# Designing a nanobody against a Muriicola DUF3347 domain-containing protein

Target: MKKAGIILSILLSVALSCKEEKKDAAPEIGSGTELQSSSGMADASFSSDRLDRAFEEYQQLRAALVASDGESAQKAAALLSETLGEEEDGLTPTAKSIASTKELEVQRALFSELTASLDPLFREALRDGEIYQQYCPMAFEGKGGYWISDKEEIRNPYYGDKMLTCGKVTEVIKR

Starting nanobody, numbered sequentially along its chain: DVQLQASGGGSVQAGGSLRLSCVASQNVVSNYNMGWYRQVPGSQRERVALIADKTIIYAGSVEGRFTISRDNAKNSIYLQMNNLKPEDSAVYYCRAFRRPSYWGQGTQVTVSS

Predicted structure:
């Protein structure tokens, strides 16, 4: 009979999601009793062993930023810089720049630049499997941030735990 | 749909200054991360400056001499270039970080000894 203002308690659960993430999708009841890889690993392969390794190292860099771990981000970026090699396309200087700092905000800005340059390379070079372009509209004060994932799951590298699931898959590239 | 117009290049003696301007379509500068890049013939474009919200990143070779700035009201970004050196000679481009990225046409900077 009484409609109480109990709505306030619902506000607390928004902290785990991006506010610009559409609320239309009811939160899935992932009662994932089996948390391990029922999905298996996305085993994308590319036109060369070098690009296969570069993609893997990019995923390590993304994971470090998801964990808000600037030291691990430096290490992954250094590996990626070595794999990309010399000045073929300007990507190596950006990876080196990420490796040269522990400042997480700087690493994330450079990661966005790196992603914008790597996206067409990975897209064109993909030979088998699938990769996911993902996007968070709130990154960089609403200017948005893209990343590429080997998995459909959203793990936000620009916010880490602050908004871990903020984002959406904007494109699936399959070969 | 998105347009970027870079200008302000020219010839200058070493030690001189230039200010580059990039005028963008309405709401581009306020809505996207932006950057300045340069290219010497036979090389890839290199980042000169990136402005990602409040984070500003310079190439090491220009740090302390170049300043990127943004004016949302004028839909513009700028690159103030001081103490210019011959190795700064290049075509300079502005970029808006969209998917795909949008690039301005280049403006030539030539620094003579």
């Amino acid at each position: 009979m009484k409609k109480a203002g109990i709505i306030l308690s619902i506000l607390l659960s928004v902290a785990l999601s991006c506010k610009e993430e559409k609320k239309d999708a009811a939160p899935e009841i992932g009662s994932g009793t089996e948390l391990q890889s029922s999905s298996g690993m996305a085993d994308a392969s590319f036109s060369s062993d070098r690009l296969d390794r570069a993609f893997e190292e990019y995923q390590q860099l993304r994971a470090a930023l998801v964990a808000s771990d600037g030291e691990s981000a430096q290490k992954a970026a250094a590996l990626l810089s070595e794999t990309l090699g010399e000045e073929e396309d300007g990507l190596t200087p950006t990876a080196k720049s990420i490796a040269s700092t522990k400042e997480l905000e700087v690493q994330r800005a450079l990661f966005s630049e790196l992603t914008a340059s790597l996206d067409p390379l990975f897209r064109e070079a993909l030979r088998d499997g699938e990769i996911y372009q993902q996007y968070c509209p709130m990154a960089f004060e609403g200017k948005g941030g893209y990343w590429i994932s080997d998995k459909e799951e959203i793990r936000n590298p620009y916010y880490g735990d602050k908004m871990l699931t903020c984002g959406k898959v904007t494109e699936v590239i399959k070969r | 749909d998105v347009q970027l117009q870079a200008s302000g290049g020219g010839s200058v003696q070493a030690g001189g200054s230039l200010r580059l301007s990039c005028v963008a379509s309405q709401n581009v500068v306020s809505n996207y991360n932006m950057g300045w890049y340069r290219q010497v013939p036979g090389s890839q474009r290199e980042r000169v400056a990136l402005i990602a919200d409040k984070t500003i990143i310079y190439a090491g070779s220009v740090e302390g001499r170049f300043t990127i700035s943004r004016d949302n009201a004028k839909n513009s970004i700028y690159l103030q270039m001081n103490n210019l050196k011959p190795e700064d000679s290049a075509v300079y481009y502005c970029r808006a970080f969209r998917r795909p990225s949008y690039w301005g046409q280049g403006t030539q900077v030539t620094v003579s000894s």

All structures and effects on binding here are computed predictions, not measurements.

## Design 1: F97Y

Q: How does F97Y affect the binder's recognition of the target?

A: Predicted recognition suffers badly. In CDR3, F97 rests against target E113 and A116, while tyrosine keeps only E113. Binder R47 also loses its hydrogen bond to target S97. The added hydroxyl may fit poorly against this helix.

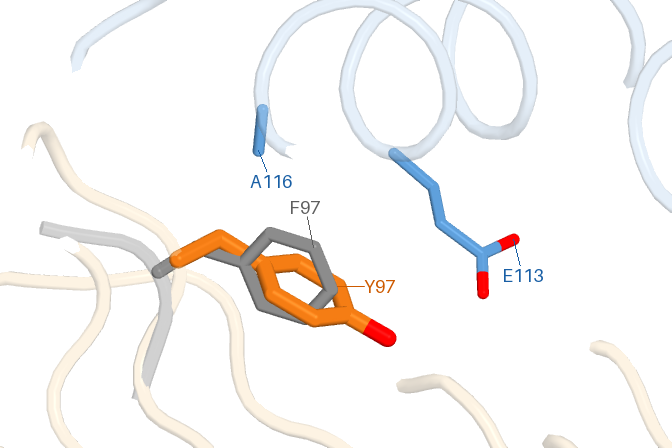
F97Y beside target E113 and A116, with the old side chain gray, the new one orange and target residues blue. Here and below, any dashes link polar atoms that lie close in one sampled model; the description keeps to bonds found in a majority of the models.

## Design 2: K54S/I57V

Q: Explain briefly how K54S/I57V changes binding.

A: It boosts predicted binding and becomes the baseline. Both mutations lie in CDR2. Neither lysine nor serine at 54 touches the target steadily, and the shorter V57 keeps target L110 but releases V106. Binder D53 gains a salt bridge to target K143. Neither mutation can be credited alone.

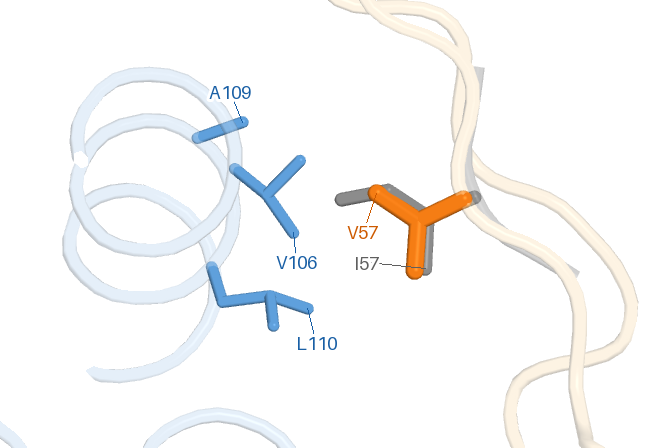
I57V with target V106, A109 and L110.

## Design 3: N33F

Q: Does N33F give stronger binding than the baseline?

A: No, predicted binding weakens sharply. N33 in CDR1 lies against target F140 and K143, but with phenylalanine there is no reliable placement of the binder. A rigid, nonpolar ring probably does not fit here.

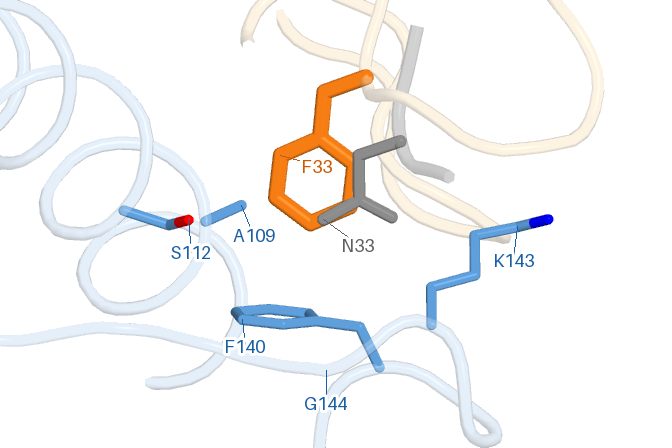
N33F with target A109, S112, F140, K143 and G144.

## Design 4: L50G/R95Y

Q: What does L50G/R95Y do to recognition?

A: Predicted recognition suffers severely, and the binding position becomes uncertain. L50 in CDR2 had contacted target A109, while R95 in CDR3 grazed target E113, A116 and S117. Removing a hydrophobic side chain or swapping a charge for a ring could each be responsible.

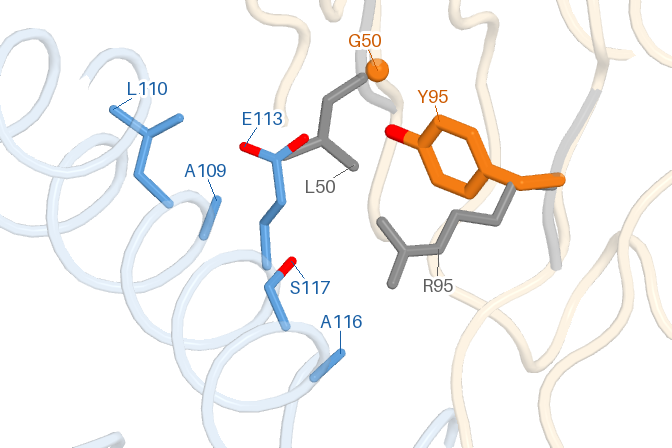
L50G/R95Y laid onto the baseline's pose, with target A109, L110, E113, A116 and S117.

## Design 5: D53Y/R99K

Q: How does D53Y/R99K change binding?

A: It greatly erodes predicted binding. Y53 gives up the contact with target F140 and the salt bridge to K143. In CDR3, K99 still reaches target Q133 and Y146 but loses arginine's salt bridges to D119 and E171. These losses plausibly matter, though their shares cannot be separated.

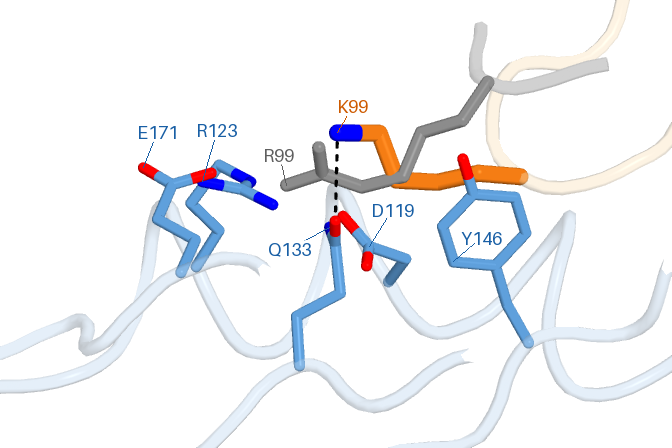
R99K with target D119, R123, Q133, Y146 and E171.

## Design 6: L50I/D53V

Q: Does L50I/D53V strengthen binding?

A: No, modelled binding is far weaker. I50 adds target L110 and E113 to its A109 contact, and V53 lies against target F140, E141 and K143. However, salt bridges from binder 53 to K143 and binder R99 to target D119 disappear. Extra packing need not mean a better fit.

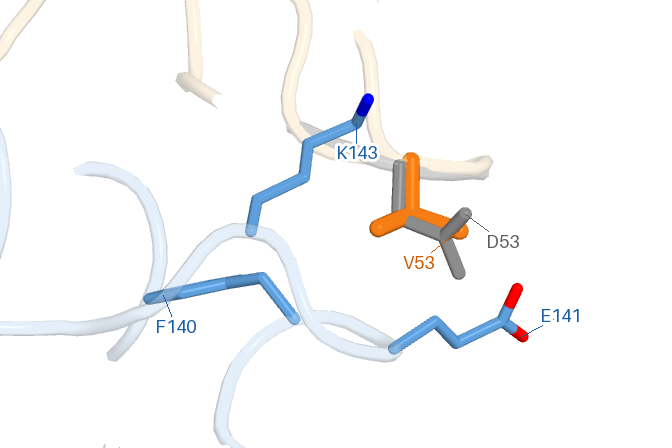
D53V with target F140, E141 and K143.

## Design 7: D53E

Q: How well does the binder recognise the target with D53E?

A: Predicted recognition is much poorer. Glutamate keeps aspartate's contacts, including the salt bridge to target K143 and the unfavorable closeness to negatively charged E141. Yet binder N33, V57 and F97 lose target K143, L110 and A116, respectively. The longer side chain may nudge the binder out of place.

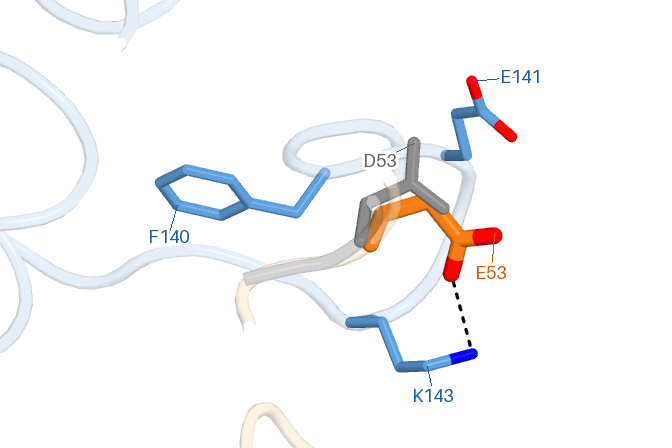
D53E with target F140, E141 and K143.

## Design 8: N33Q

Q: Explain how N33Q changes binding.

A: It leaves predicted binding about as is, so the baseline stays. Glutamine keeps target F140 and hydrogen-bonds to target S112 and the G144 backbone, while binder D53 loses its salt bridge. Unlike phenylalanine, a flexible amide seems to suit this site.

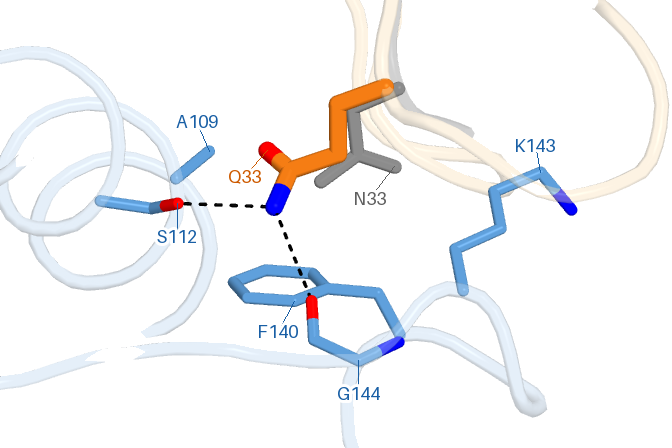
N33Q with target A109, S112, F140, K143 and G144.

## Design 9: Y32E

Q: Does Y32E bring stronger binding?

A: No, predicted binding weakens. Either side chain at this CDR1 position only brushes target K143. Salt bridges from binder D53 to K143 and binder R99 to target D119 are lost, suggesting an indirect cost of the added negative charge.

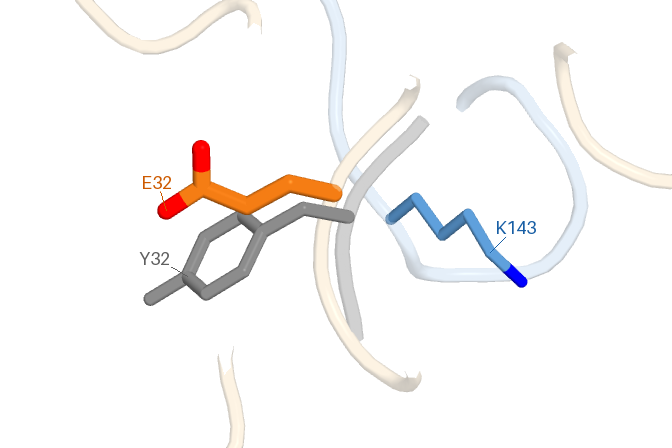
Y32E with target K143.

## Design 10: R95K

Q: What is the effect of R95K on recognition?

A: Predicted recognition drops steeply. Arginine lightly touches target E113, A116 and S117, whereas lysine makes no lasting contact. Arginine's reach may matter, although such faint contacts hardly explain so large a loss.

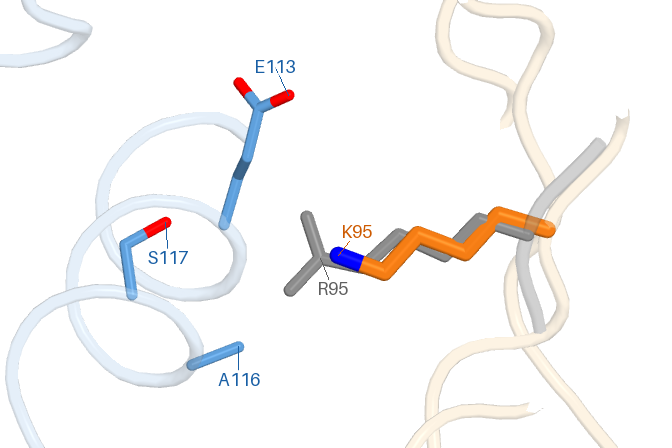
R95K with target E113, A116 and S117.

## Design 11: D53Y/F97V

Q: How does D53Y/F97V change binding?

A: It heavily erodes predicted binding. Y53 retains only target E141, and V97 merely skims the target helix where phenylalanine sat against E113 and A116. Valine may be too short, but the two effects are not separated.

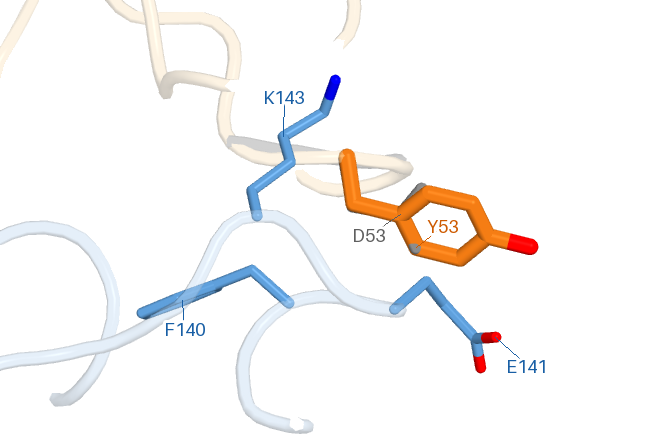
D53Y with target F140, E141 and K143.

## Design 12: S30N

Q: Does S30N bind more strongly than the baseline?

A: No, predicted binding roughly matches the baseline, which stays. Both small polar residues make only glancing contact with target K143, so this CDR1 position probably contributes little.

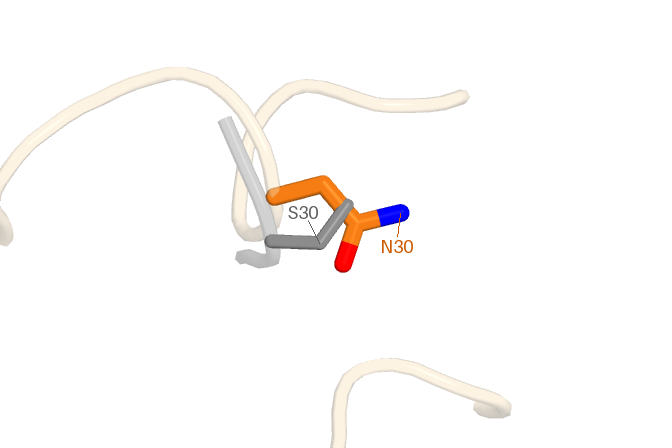
S30N, with no target residue close enough to be drawn.

## Design 13: F97Y

Q: How does F97Y affect recognition now that K54S/I57V is present?

A: Predicted recognition again suffers badly. This time tyrosine keeps both target E113 and A116, but binder Y37 stops packing against E113 and binder N33 loses target K143. The hydroxyl seems unwelcome in both backgrounds.

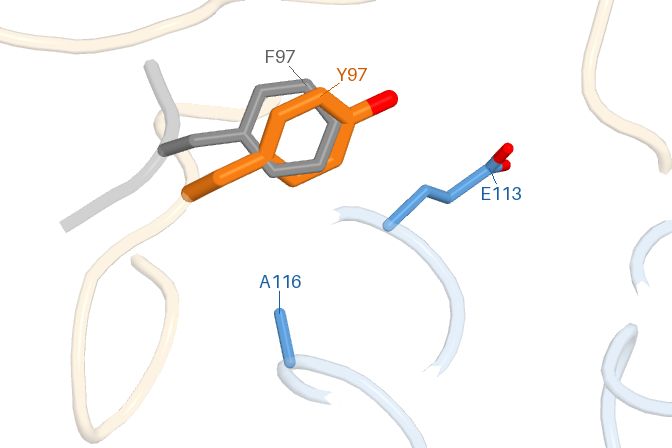
F97Y with target E113 and A116.

## Design 14: Y32N

Q: Explain how Y32N changes binding.

A: It boosts predicted binding and joins the baseline. Like tyrosine, N32 hardly reaches target K143. Binder N33 and R95 gain hydrogen bonds to target S112 and S117, although binder D53 loses its salt bridge. Y32E shares that loss and the S117 bond, so the benefit may come from a small, neutral neighbor letting N33 settle.

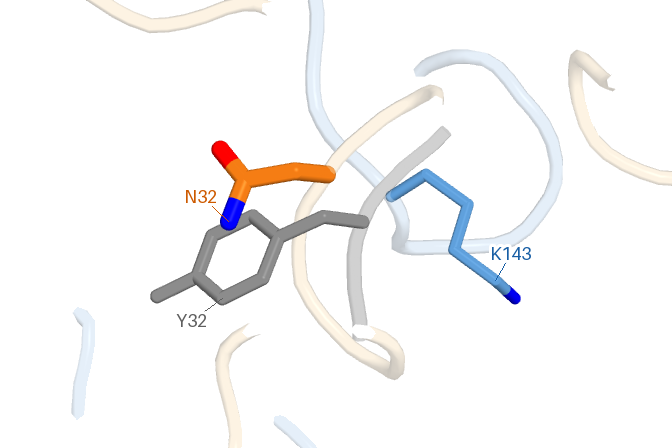
Y32N with target K143.

## Design 15: D53R/R98W

Q: Does D53R/R98W produce stronger binding?

A: No, predicted binding weakens greatly. R53 turns the like-charge encounter with target E141 into a salt bridge, while W98 in CDR3, like arginine, stays marginal near target Y146. Hydrogen bonds from binder N33 and R47 to target S112 and S97 vanish. Either bulky replacement might unsettle the fit.

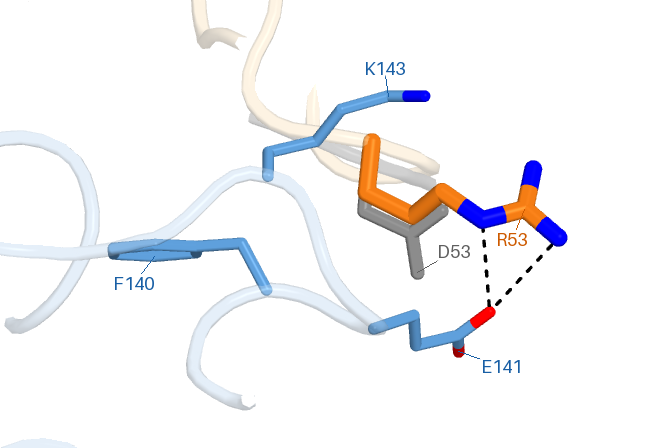
D53R with target F140, E141 and K143.

## Design 16: D53G

Q: What does D53G do to recognition?

A: Predicted recognition improves, and the mutation is kept. Glycine removes the negative charge beside target E141 and scarcely touches that loop, while binder S54 gains a hydrogen bond to E141. Since designs with tyrosine, valine, glutamate or arginine here all fare worse, extra room or backbone freedom may matter alongside charge.

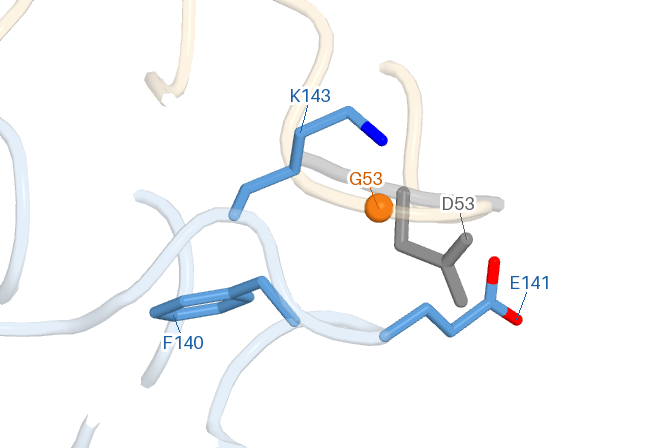
D53G with target F140, E141 and K143.

## What this target wants from a binder

The best design carries Y32N/D53G/K54S/I57V. It has a confidently modelled interface and is predicted to bind far better than the starting nanobody.

Final sequence: DVQLQASGGGSVQAGGSLRLSCVASQNVVSNNNMGWYRQVPGSQRERVALIAGSTIVYAGSVEGRFTISRDNAKNSIYLQMNNLKPEDSAVYYCRAFRRPSYWGQGTQVTVSS

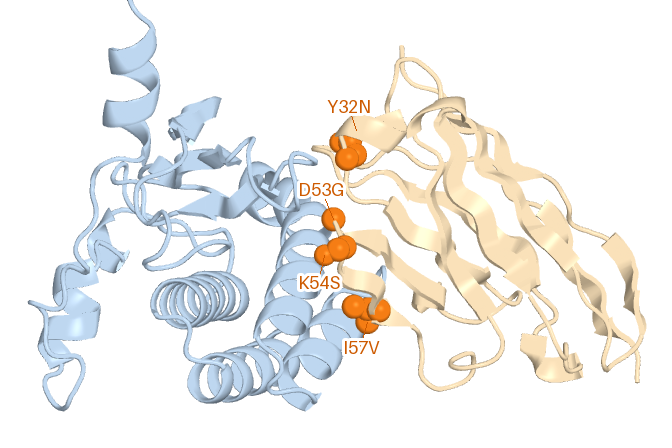
The final complex, with the target pale blue, the binder pale orange and side chains that differ from the start as orange spheres.

Along the target's helices, the predictions favor surrounding E113 with a hydrogen bond from binder Y37, a salt bridge from R47, and nonpolar packing from L50 and F97. Binder A52 and T55 cover target A109, and binder R95 hydrogen-bonds to target S117. Binder R99 extends to target D119, Q133 and Y146. Of these, only positions 95 and 97 are tested singly, and they prefer arginine to lysine and phenylalanine to tyrosine.

Near the target's F140–G144 loop, the predictions favor small or neutral polar binder residues: asparagine at 32, an amide at 33 to reach target S112 and F140, and glycine at 53 beside a serine that bonds to target E141. They disfavor phenylalanine at 33 and glutamate at 32 or 53. Designs with bulky or branched residues at 53 also fare poorly, though always alongside a second mutation.